Redesigning a minibinder for a Desulfonema tetracyclin repressor domain

The target was the tetracyclin repressor domain-containing protein from Desulfonema.

Target sequence: MDDLTDYLKTSISNVEDVESRMRAAVHSHVRFHLERQKENFIANSELRGLTSEHYKEIVKKRNEYELIFQGIIQEGNNKKVFSKGDVKILSYAILTLCTAGASWFKTSGRLTADEVAVIYENFILSGLKQGKI

Starting binder: SNFAVAFLSAAIKALASEMGEDEALKEMEKLVKEFKKTGGDEEDMKKFAEKATKIFEKYMKKLQDN

Folding the sequences together gives this model.
């Protein structure tokens, strides 16, 4: 989780354009999960056996990570680049979609992790720009 | 509110266009119809997003295999 957050922040840190920043965030998120499928599976299994305090710490880190996406969505709403919407629910929907790659992606398939990430970027941005105001 | 439904519907339309077929769109239309029968609260919206994600997973896997 800390490695994902650092990877994401580095990827978006100097991207001034909000649409490009969301693309970078989605790209980083998808690539990280697809390139580290076994590590992500092990991390999810550890949640089931955790103490209450350790579980609360992981939830806190996930919430902090979600705030990064919420911030980009809020900025896009404010600048009228993205359609107006519920920032929390949209962030949840985006992260749910982008994390799902680990359930179906195969390195032996015809698409690379990078190509899959680009496809997800296109879907996400199409959705963000097509919502009603 | 309905913004998340609009977002996911537009995203699935883009996926269907990428595939050159409308199967994903038909599944999404069915899901939207079922969602309209709910109260539409935050929990209902999260379940909708999770089910929409399963549609994406199915058709992304198909895209990779083809």
């Amino acid at each position: 989780m800390d490695d994902l957050t650092d990877y994401l922040k580095t990827s978006i840190s100097n991207v001034e354009d909000v649409e490009s920043r969301m693309r970078a965030a989605v790209h980083s998120h998808v690539r990280f999960h697809l390139e580290r499928q076994k590590e992500n599976f092990i991390a999810n299994s550890e949640l089931r056996g955790l103490t209450s305090e350790h579980y609360k710490e992981i939830v806190k880190k996930r919430n902090e990570y979600e705030l990064i996406f919420q911030g980009i969505i809020q900025e896009g709403n404010n600048k009228k680049v993205f359609s107006k919407g519920d920032v929390k629910i949209l962030s949840y929907a985006i992260l749910t979609l982008c994390t799902a790659g680990a359930s179906w992606f195969k390195t032996s398939g015809r698409l690379t992790a990078d190509e899959v990430a680009v496809i997800y970027e296109n879907f996400i941005l199409s959705g963000l720009k097509q919502g009603k105001i | 509110s309905n913004f998340a439904v609009a977002f996911l519907s537009a995203a699935i339309k883009a996926l269907a266009s990428e595939m050159g077929e409308d199967e994903a769109l038909k599944e999404m239309e069915k899901l939207v119809k079922e969602f309209k029968k709910t109260g539409g609260d935050e929990e209902d919206m999260k379940k909708f997003a999770e089910k929409a994600t399963k549609i994406f997973e199915k058709y992304m896997k198909k895209l990779q295999d083809n």

All structures and binding effects described here come from computation, and none was measured.

The first variant, L8F in the binder's first helix, strengthened predicted binding. The leucine had only grazed the target's A93 and L97, whereas the phenylalanine packed against A93 and F123. The larger ring probably filled hydrophobic space that leucine left open. The mutation was kept.

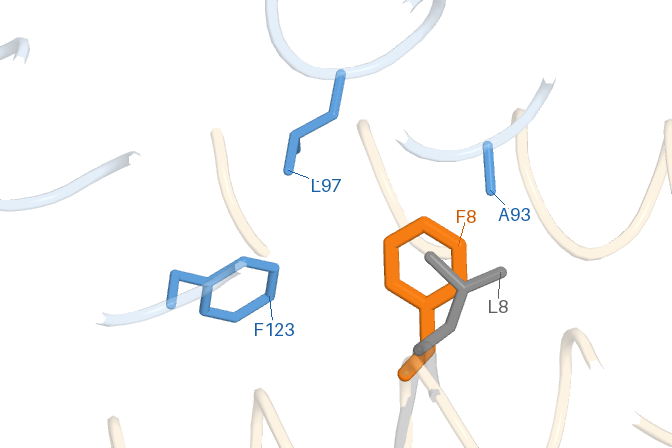
L8F beside target residues A93, L97 and F123, with the old side chain gray, the new one orange and the target blue. In every panel, a dashed line is a polar contact in that particular model; the description keeps to bonds found in a majority of the models.

A49I, in the binder's third helix, also came out ahead in the prediction. Alanine had rested on the target's Y92 and A93, and isoleucine held both while extending to T96. The added nonpolar bulk likely covered more of this target helix, and I49 joined F8 in the best design so far.

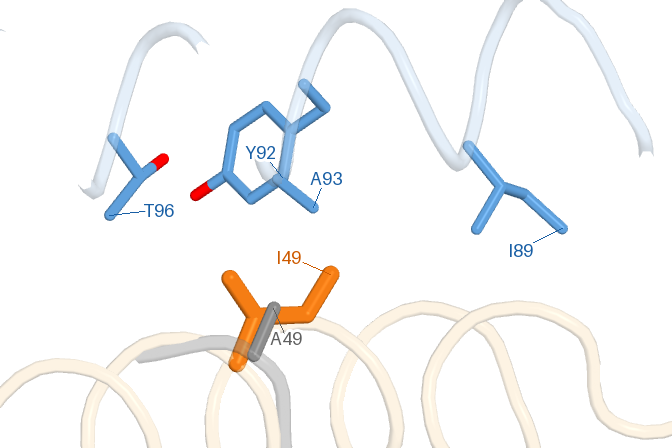
A49I with target residues I89, Y92, A93 and T96.

F56M, further along the third helix, left predicted binding about the same. Phenylalanine had lain against the target's L97, I119, Y120 and F123, and methionine retained only L97 and F123. The binder's M60 picked up Y120, which may have compensated. F56 stayed.

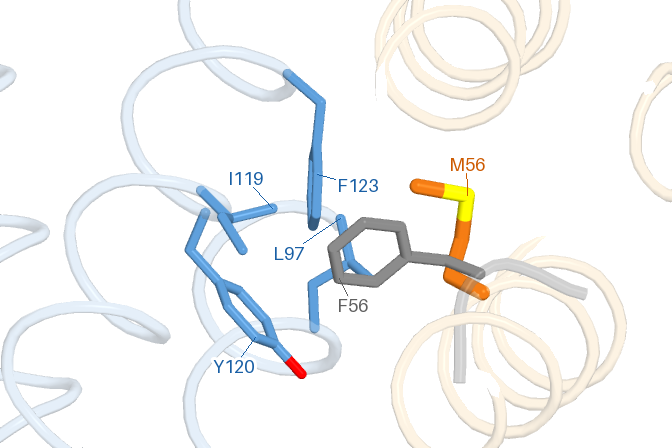
F56M among target residues L97, I119, Y120 and F123.

With E57N, the modelled interaction got weaker. The glutamate had packed on the target's A100 and W104. Asparagine gave up A100 but stayed on W104 and formed hydrogen bonds to W104 and Y120. Those bonds evidently did not pay for the change, perhaps because the shorter side chain offered less nonpolar surface. It was dropped.

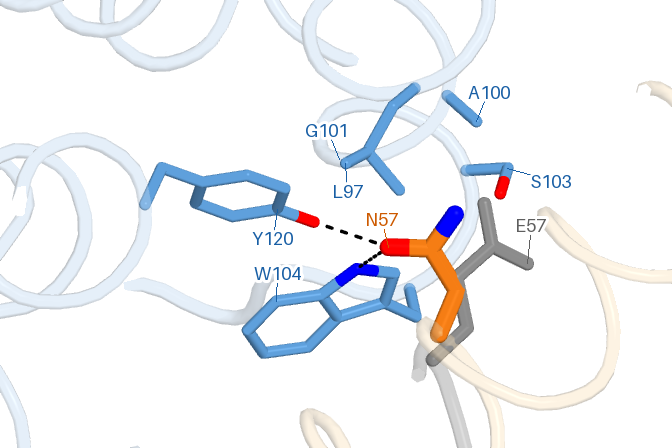
E57N with target residues L97, A100, G101, S103, W104 and Y120.

A10G and A14S, made together in the first helix, gave a predicted gain. Position 10 exchanged packing on the target's Q130 for a backbone hydrogen bond to S126. At position 14, where alanine had just brushed S126, serine hydrogen-bonded to the backbone of the target's N122. Small residues may let the helices sit close enough for such bonds, though neither mutation was tried alone. Both were carried forward.

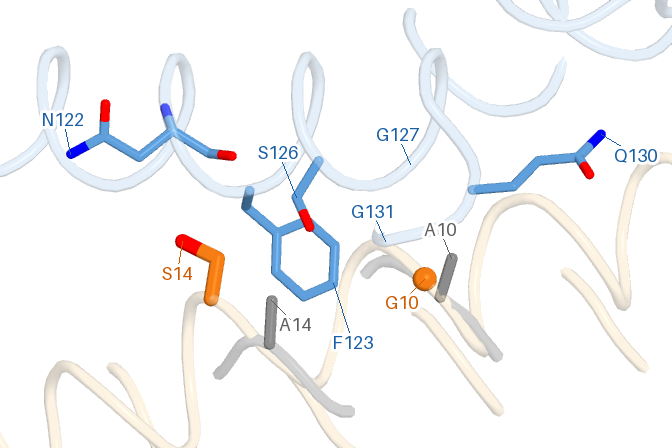
A10G and A14S facing target residues N122, F123, S126, G127, Q130 and G131.

Combining I49L with F56M made the binder less likely to bind, by the model. Leucine kept the target's Y92, A93 and T96 and added L97, while methionine let go of L97. The binder's F8 and I12 also lost the target's F123. Since F56M alone had been neutral in an earlier design, suspicion fell on leucine or the combination. Neither was kept.

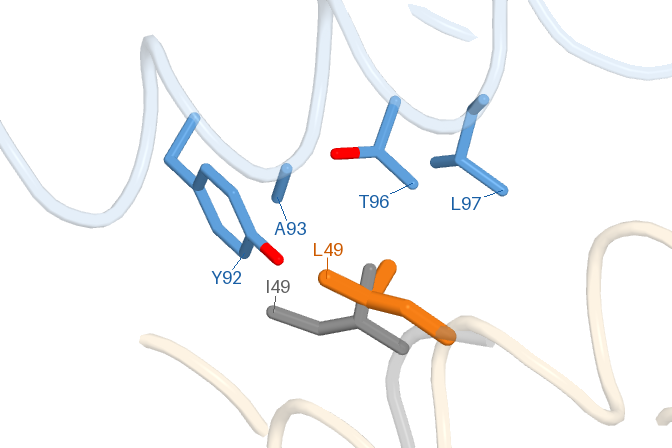
I49L with target residues Y92, A93, T96 and L97.

K46Q made no real difference to the prediction. Lysine and glutamine both lay against the target's Y92, suggesting that the aliphatic stem mattered more here than the charge at the tip. The binder retained K46.

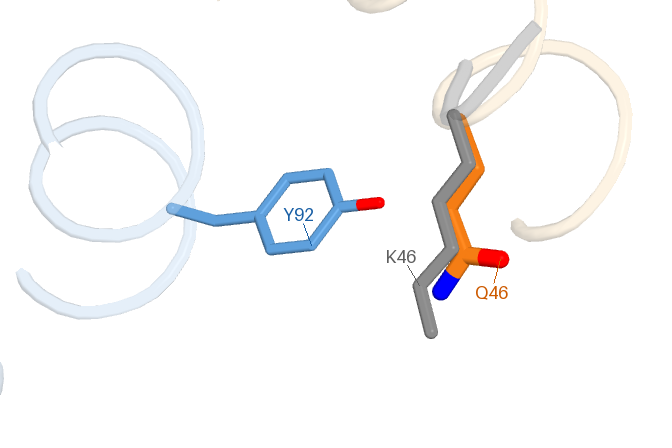
K46Q next to the target's Y92.

The variant with G10P and N66Q came out behind in the prediction. Proline packed on the target's Q130 and G131, but the backbone hydrogen bond to S126 disappeared, and proline also tends to distort a helix. At the binder's C-terminus, glutamine lost the backbone hydrogen bond that N66 had made to the target's R110. Either change could have been responsible, and both were discarded.

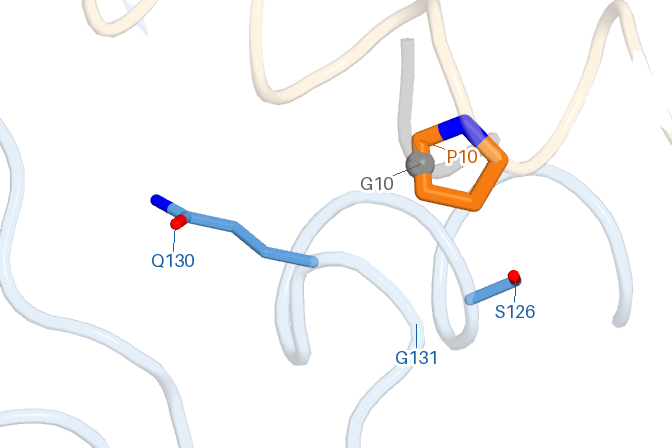
G10P near target residues S126, Q130 and G131.

G10T with M60W produced a large predicted loss. Threonine replaced the backbone bond to the target's S126 with packing on S126 and G127. In the third helix, M60 had fitted among the target's W104, V116 and I119; tryptophan lost V116 and reached Y120 and F123. Extra bulk at either site may have pushed the binder off its seat, as its F7 and F8 also shed contacts. The pair was rejected.

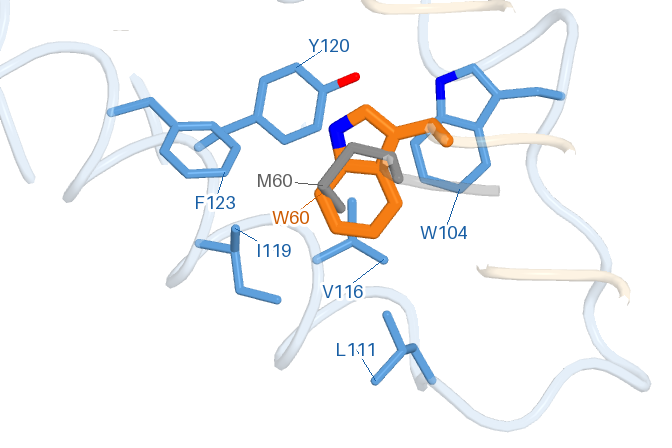
M60W among target residues W104, L111, V116, I119, Y120 and F123.

Predicted binding was essentially unchanged by F3Y with E57L. Near the binder's N-terminus, tyrosine stayed on the target's G85 and D86 and traded I89 for K84. Leucine at 57 packed on the target's A100 as well as W104, which the glutamate already touched. Both looked tolerable, although opposing effects could have cancelled, and neither was adopted.

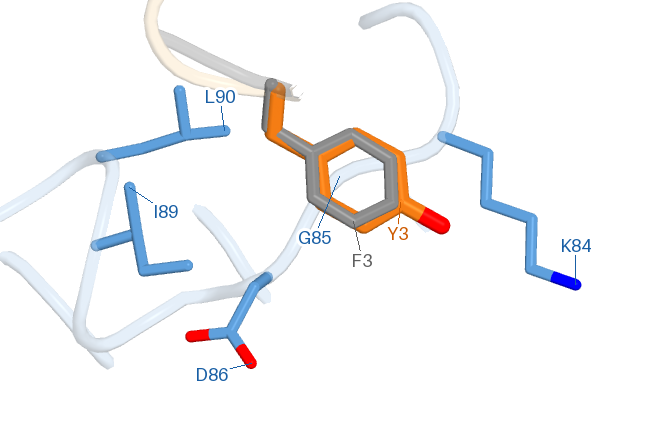
F3Y with target residues K84, G85, D86, I89 and L90.

F3I on its own weakened predicted binding. Isoleucine kept the target's G85 and found L90, but lost D86 and I89. A flat ring, whether phenylalanine or tyrosine, seemed to cover this loop better than a short branched chain, so F3 remained.

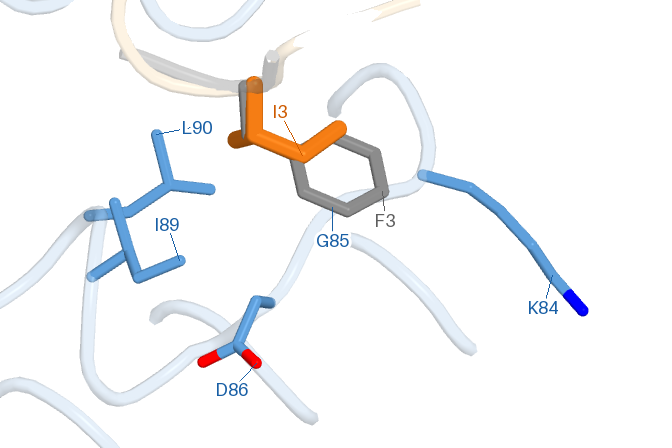
F3I with target residues K84, G85, D86, I89 and L90.

F7D with M45F fell far behind in the prediction. The binder's F7 had been nestled among the target's L90, A93, I94, I124, G127 and L128, and aspartate abandoned them all, touching only Q130. Phenylalanine at 45 kept methionine's contact with the target's I89 and added A93. Emptying a hydrophobic pocket was the likelier cause, since a carboxylate is costly to bury, but the mutations were not separated. Both were dropped.

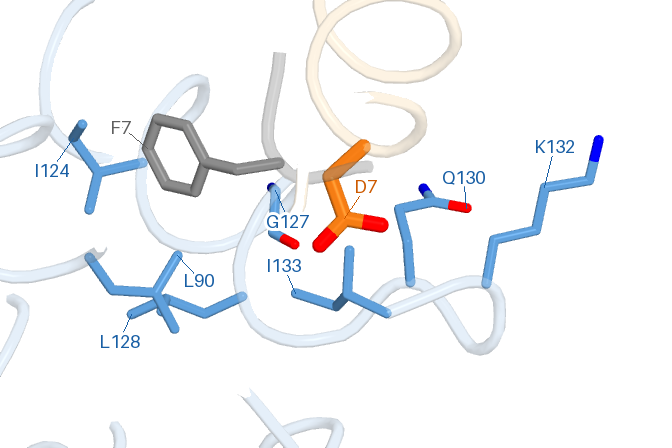
F7D with target residues L90, I124, G127, L128, Q130, K132 and I133.

M60I alone gave a predicted loss. Isoleucine still met the target's W104 and I119, but touched Y120 in place of V116, and the binder's G10 lost its bond to the target's S126. Methionine's long, flexible chain probably reached into this site in a way that a branched one could not. M60 was retained.

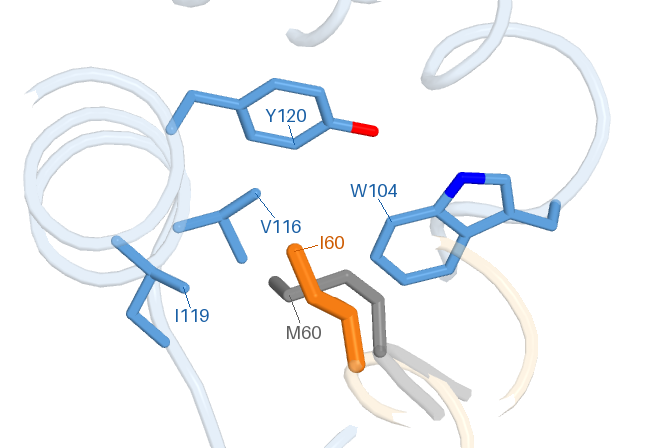
M60I among target residues W104, V116, I119 and Y120.

The modelled interaction also weakened with L15W and Q64W. Tryptophan at 15 packed on the target's F123, as leucine had. Near the end of the third helix, Q64 had rested on the target's W104, F105, K106 and G109, with hydrogen bonds to the backbone of K106, R110 and L111. Tryptophan there gained packing on L111 and V116 but lost those bonds, and the binder's M60 came off V116. Either ring may have been too large, and neither was kept.

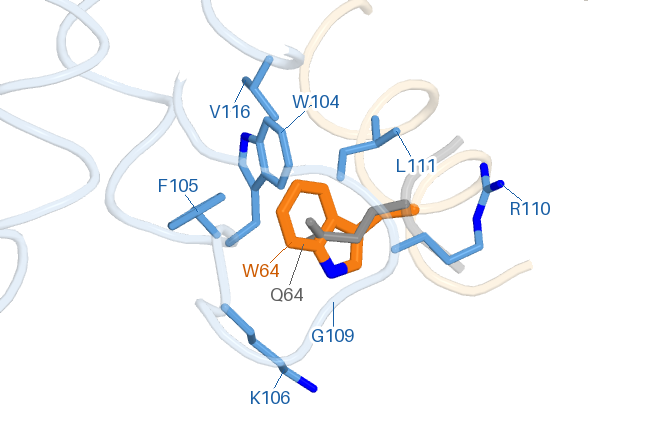
Q64W with target residues W104, F105, K106, G109, R110, L111 and V116.

M60F with K61L left the binder less likely to bind, by the model. Phenylalanine lost methionine's contacts with the target's W104 and V116 and scarcely reached I119. Lysine 61 had sat near the like charge of the target's K106; leucine instead packed on W104, I119 and Y120 and made a backbone hydrogen bond to R110. The helix appeared to have shifted, putting 61 roughly where 60 had been. The variant was set aside.

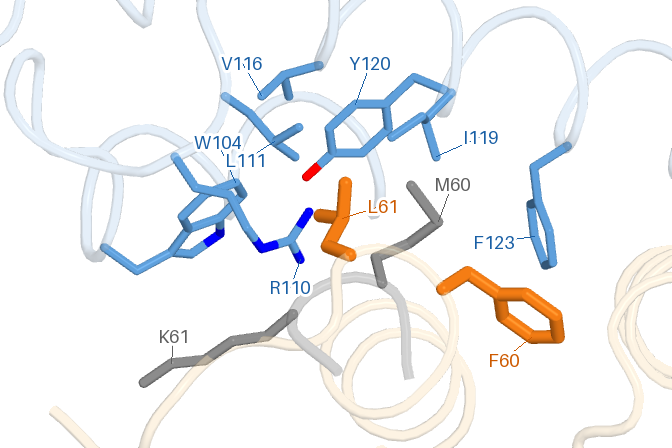
K61L and M60F, with the old binder overlaid on the new pose, among target residues W104, R110, L111, V116, I119, Y120 and F123.

K61H came out level in the prediction. Histidine removed the close approach of positive charges at the target's K106 and made only glancing contact with W104. That repulsion apparently cost little, and K61 stayed.

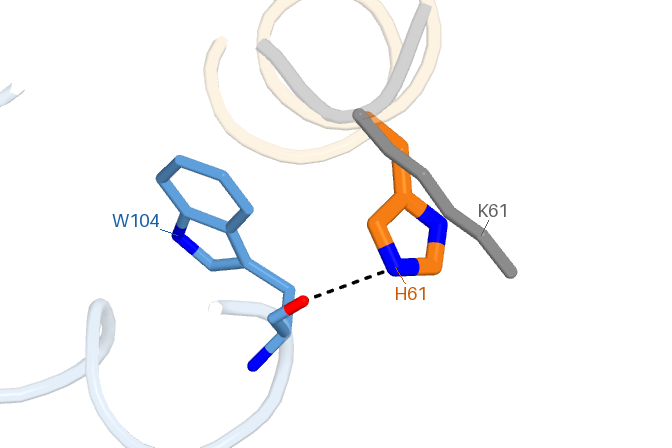
K61H beside the target's W104.

A11G with Q64F made predicted binding stronger. Glycine loosened alanine's contact with the target's F123, only skimming F123, S126 and G127. Phenylalanine kept glutamine's packing on the target's W104, F105, K106 and G109 and added L111 and V116, losing the bonds to K106 and L111 but retaining a backbone bond to R110. Unlike tryptophan, it left the binder's M60 on V116. Better hydrophobic filling is a plausible explanation, though the glycine may have contributed. Both entered the best design so far.

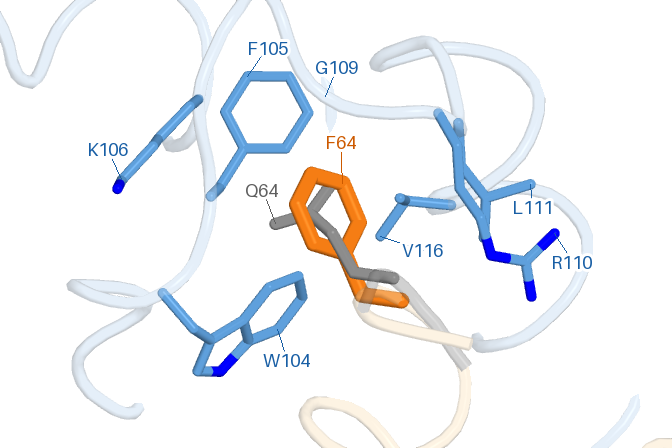
Q64F with target residues W104, F105, K106, G109, R110, L111 and V116.

F3K with L63V brought a predicted loss. Lysine left the target's D86 and I89 and lay on G85 and the similarly charged K84. Valine at 63 kept the backbone bond to the target's R110 but no longer reached I119. Each removed nonpolar packing, so either could account for the result, and both were discarded.

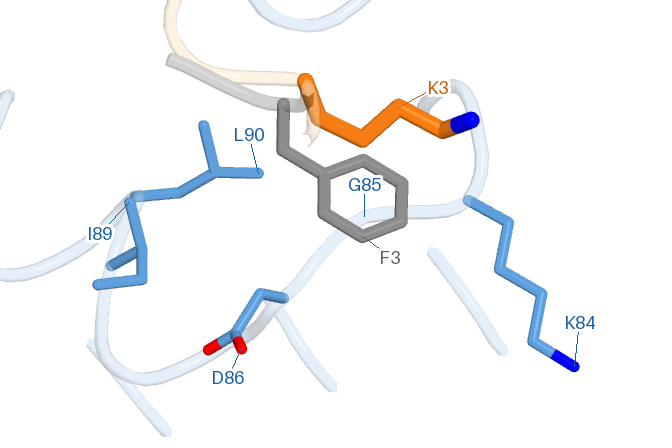
F3K with target residues K84, G85, D86, I89 and L90.

M60H made the modelled interaction much weaker. Methionine had by then been packing against the target's W104, V116, I119 and Y120, and histidine held only I119. The binder's F64 also lost the target's F105. A rigid, polar ring was presumably a poor match for this hydrophobic recess, and M60 stayed.

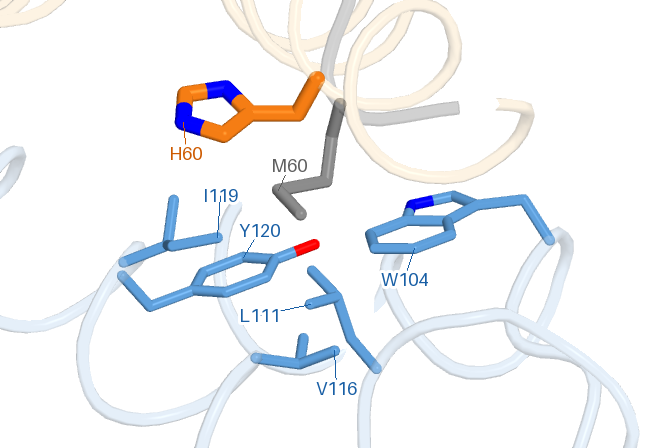
M60H among target residues W104, L111, V116, I119 and Y120.

The best design overall was therefore the one reached with A11G and Q64F, which also carried L8F, A10G, A14S and A49I. It came out far ahead of the starting binder in the prediction, with a confidently modelled interface.

Final binder: SNFAVAFFSGGIKSLASEMGEDEALKEMEKLVKEFKKTGGDEEDMKKFIEKATKIFEKYMKKLFDN

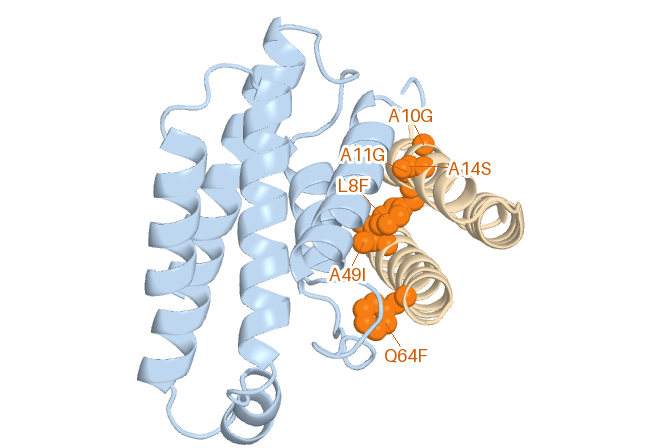
The final complex, with the target pale blue, the binder pale orange and the side chains that differ from the start as orange spheres.

Against this target, the predictions favor well-fitted hydrophobic side chains on the binder's first and third helices. On the first, they favor an aromatic ring at 3 over the target's G85 and D86, phenylalanine at 7 in the pocket lined by L90, I94, I124 and L128, and phenylalanine at 8 against A93 and F123. Glycines at 10 and 11 and serine at 14 suited the stretch facing the target's N122 to G127, although all were introduced in pairs.

On the third helix, the predictions favor isoleucine at 49 against the target's Y92, A93 and T96, a large nonpolar residue at 56 by F123, and methionine at 60 among W104, V116, I119 and Y120. Phenylalanine at 64, also introduced with a partner, suited the loop from W104 to L111. Binder positions 46 and 61 tolerated the polar replacements tried.

The clearest things to avoid were replacing M60, which lost ground in every predicted case, and using isoleucine at 3 or asparagine at 57. Paired mutations also cautioned against charge at 3 or 7, proline or threonine at 10, and tryptophan at 15 or 64. Extra contacts or hydrogen bonds alone did not ensure a predicted gain.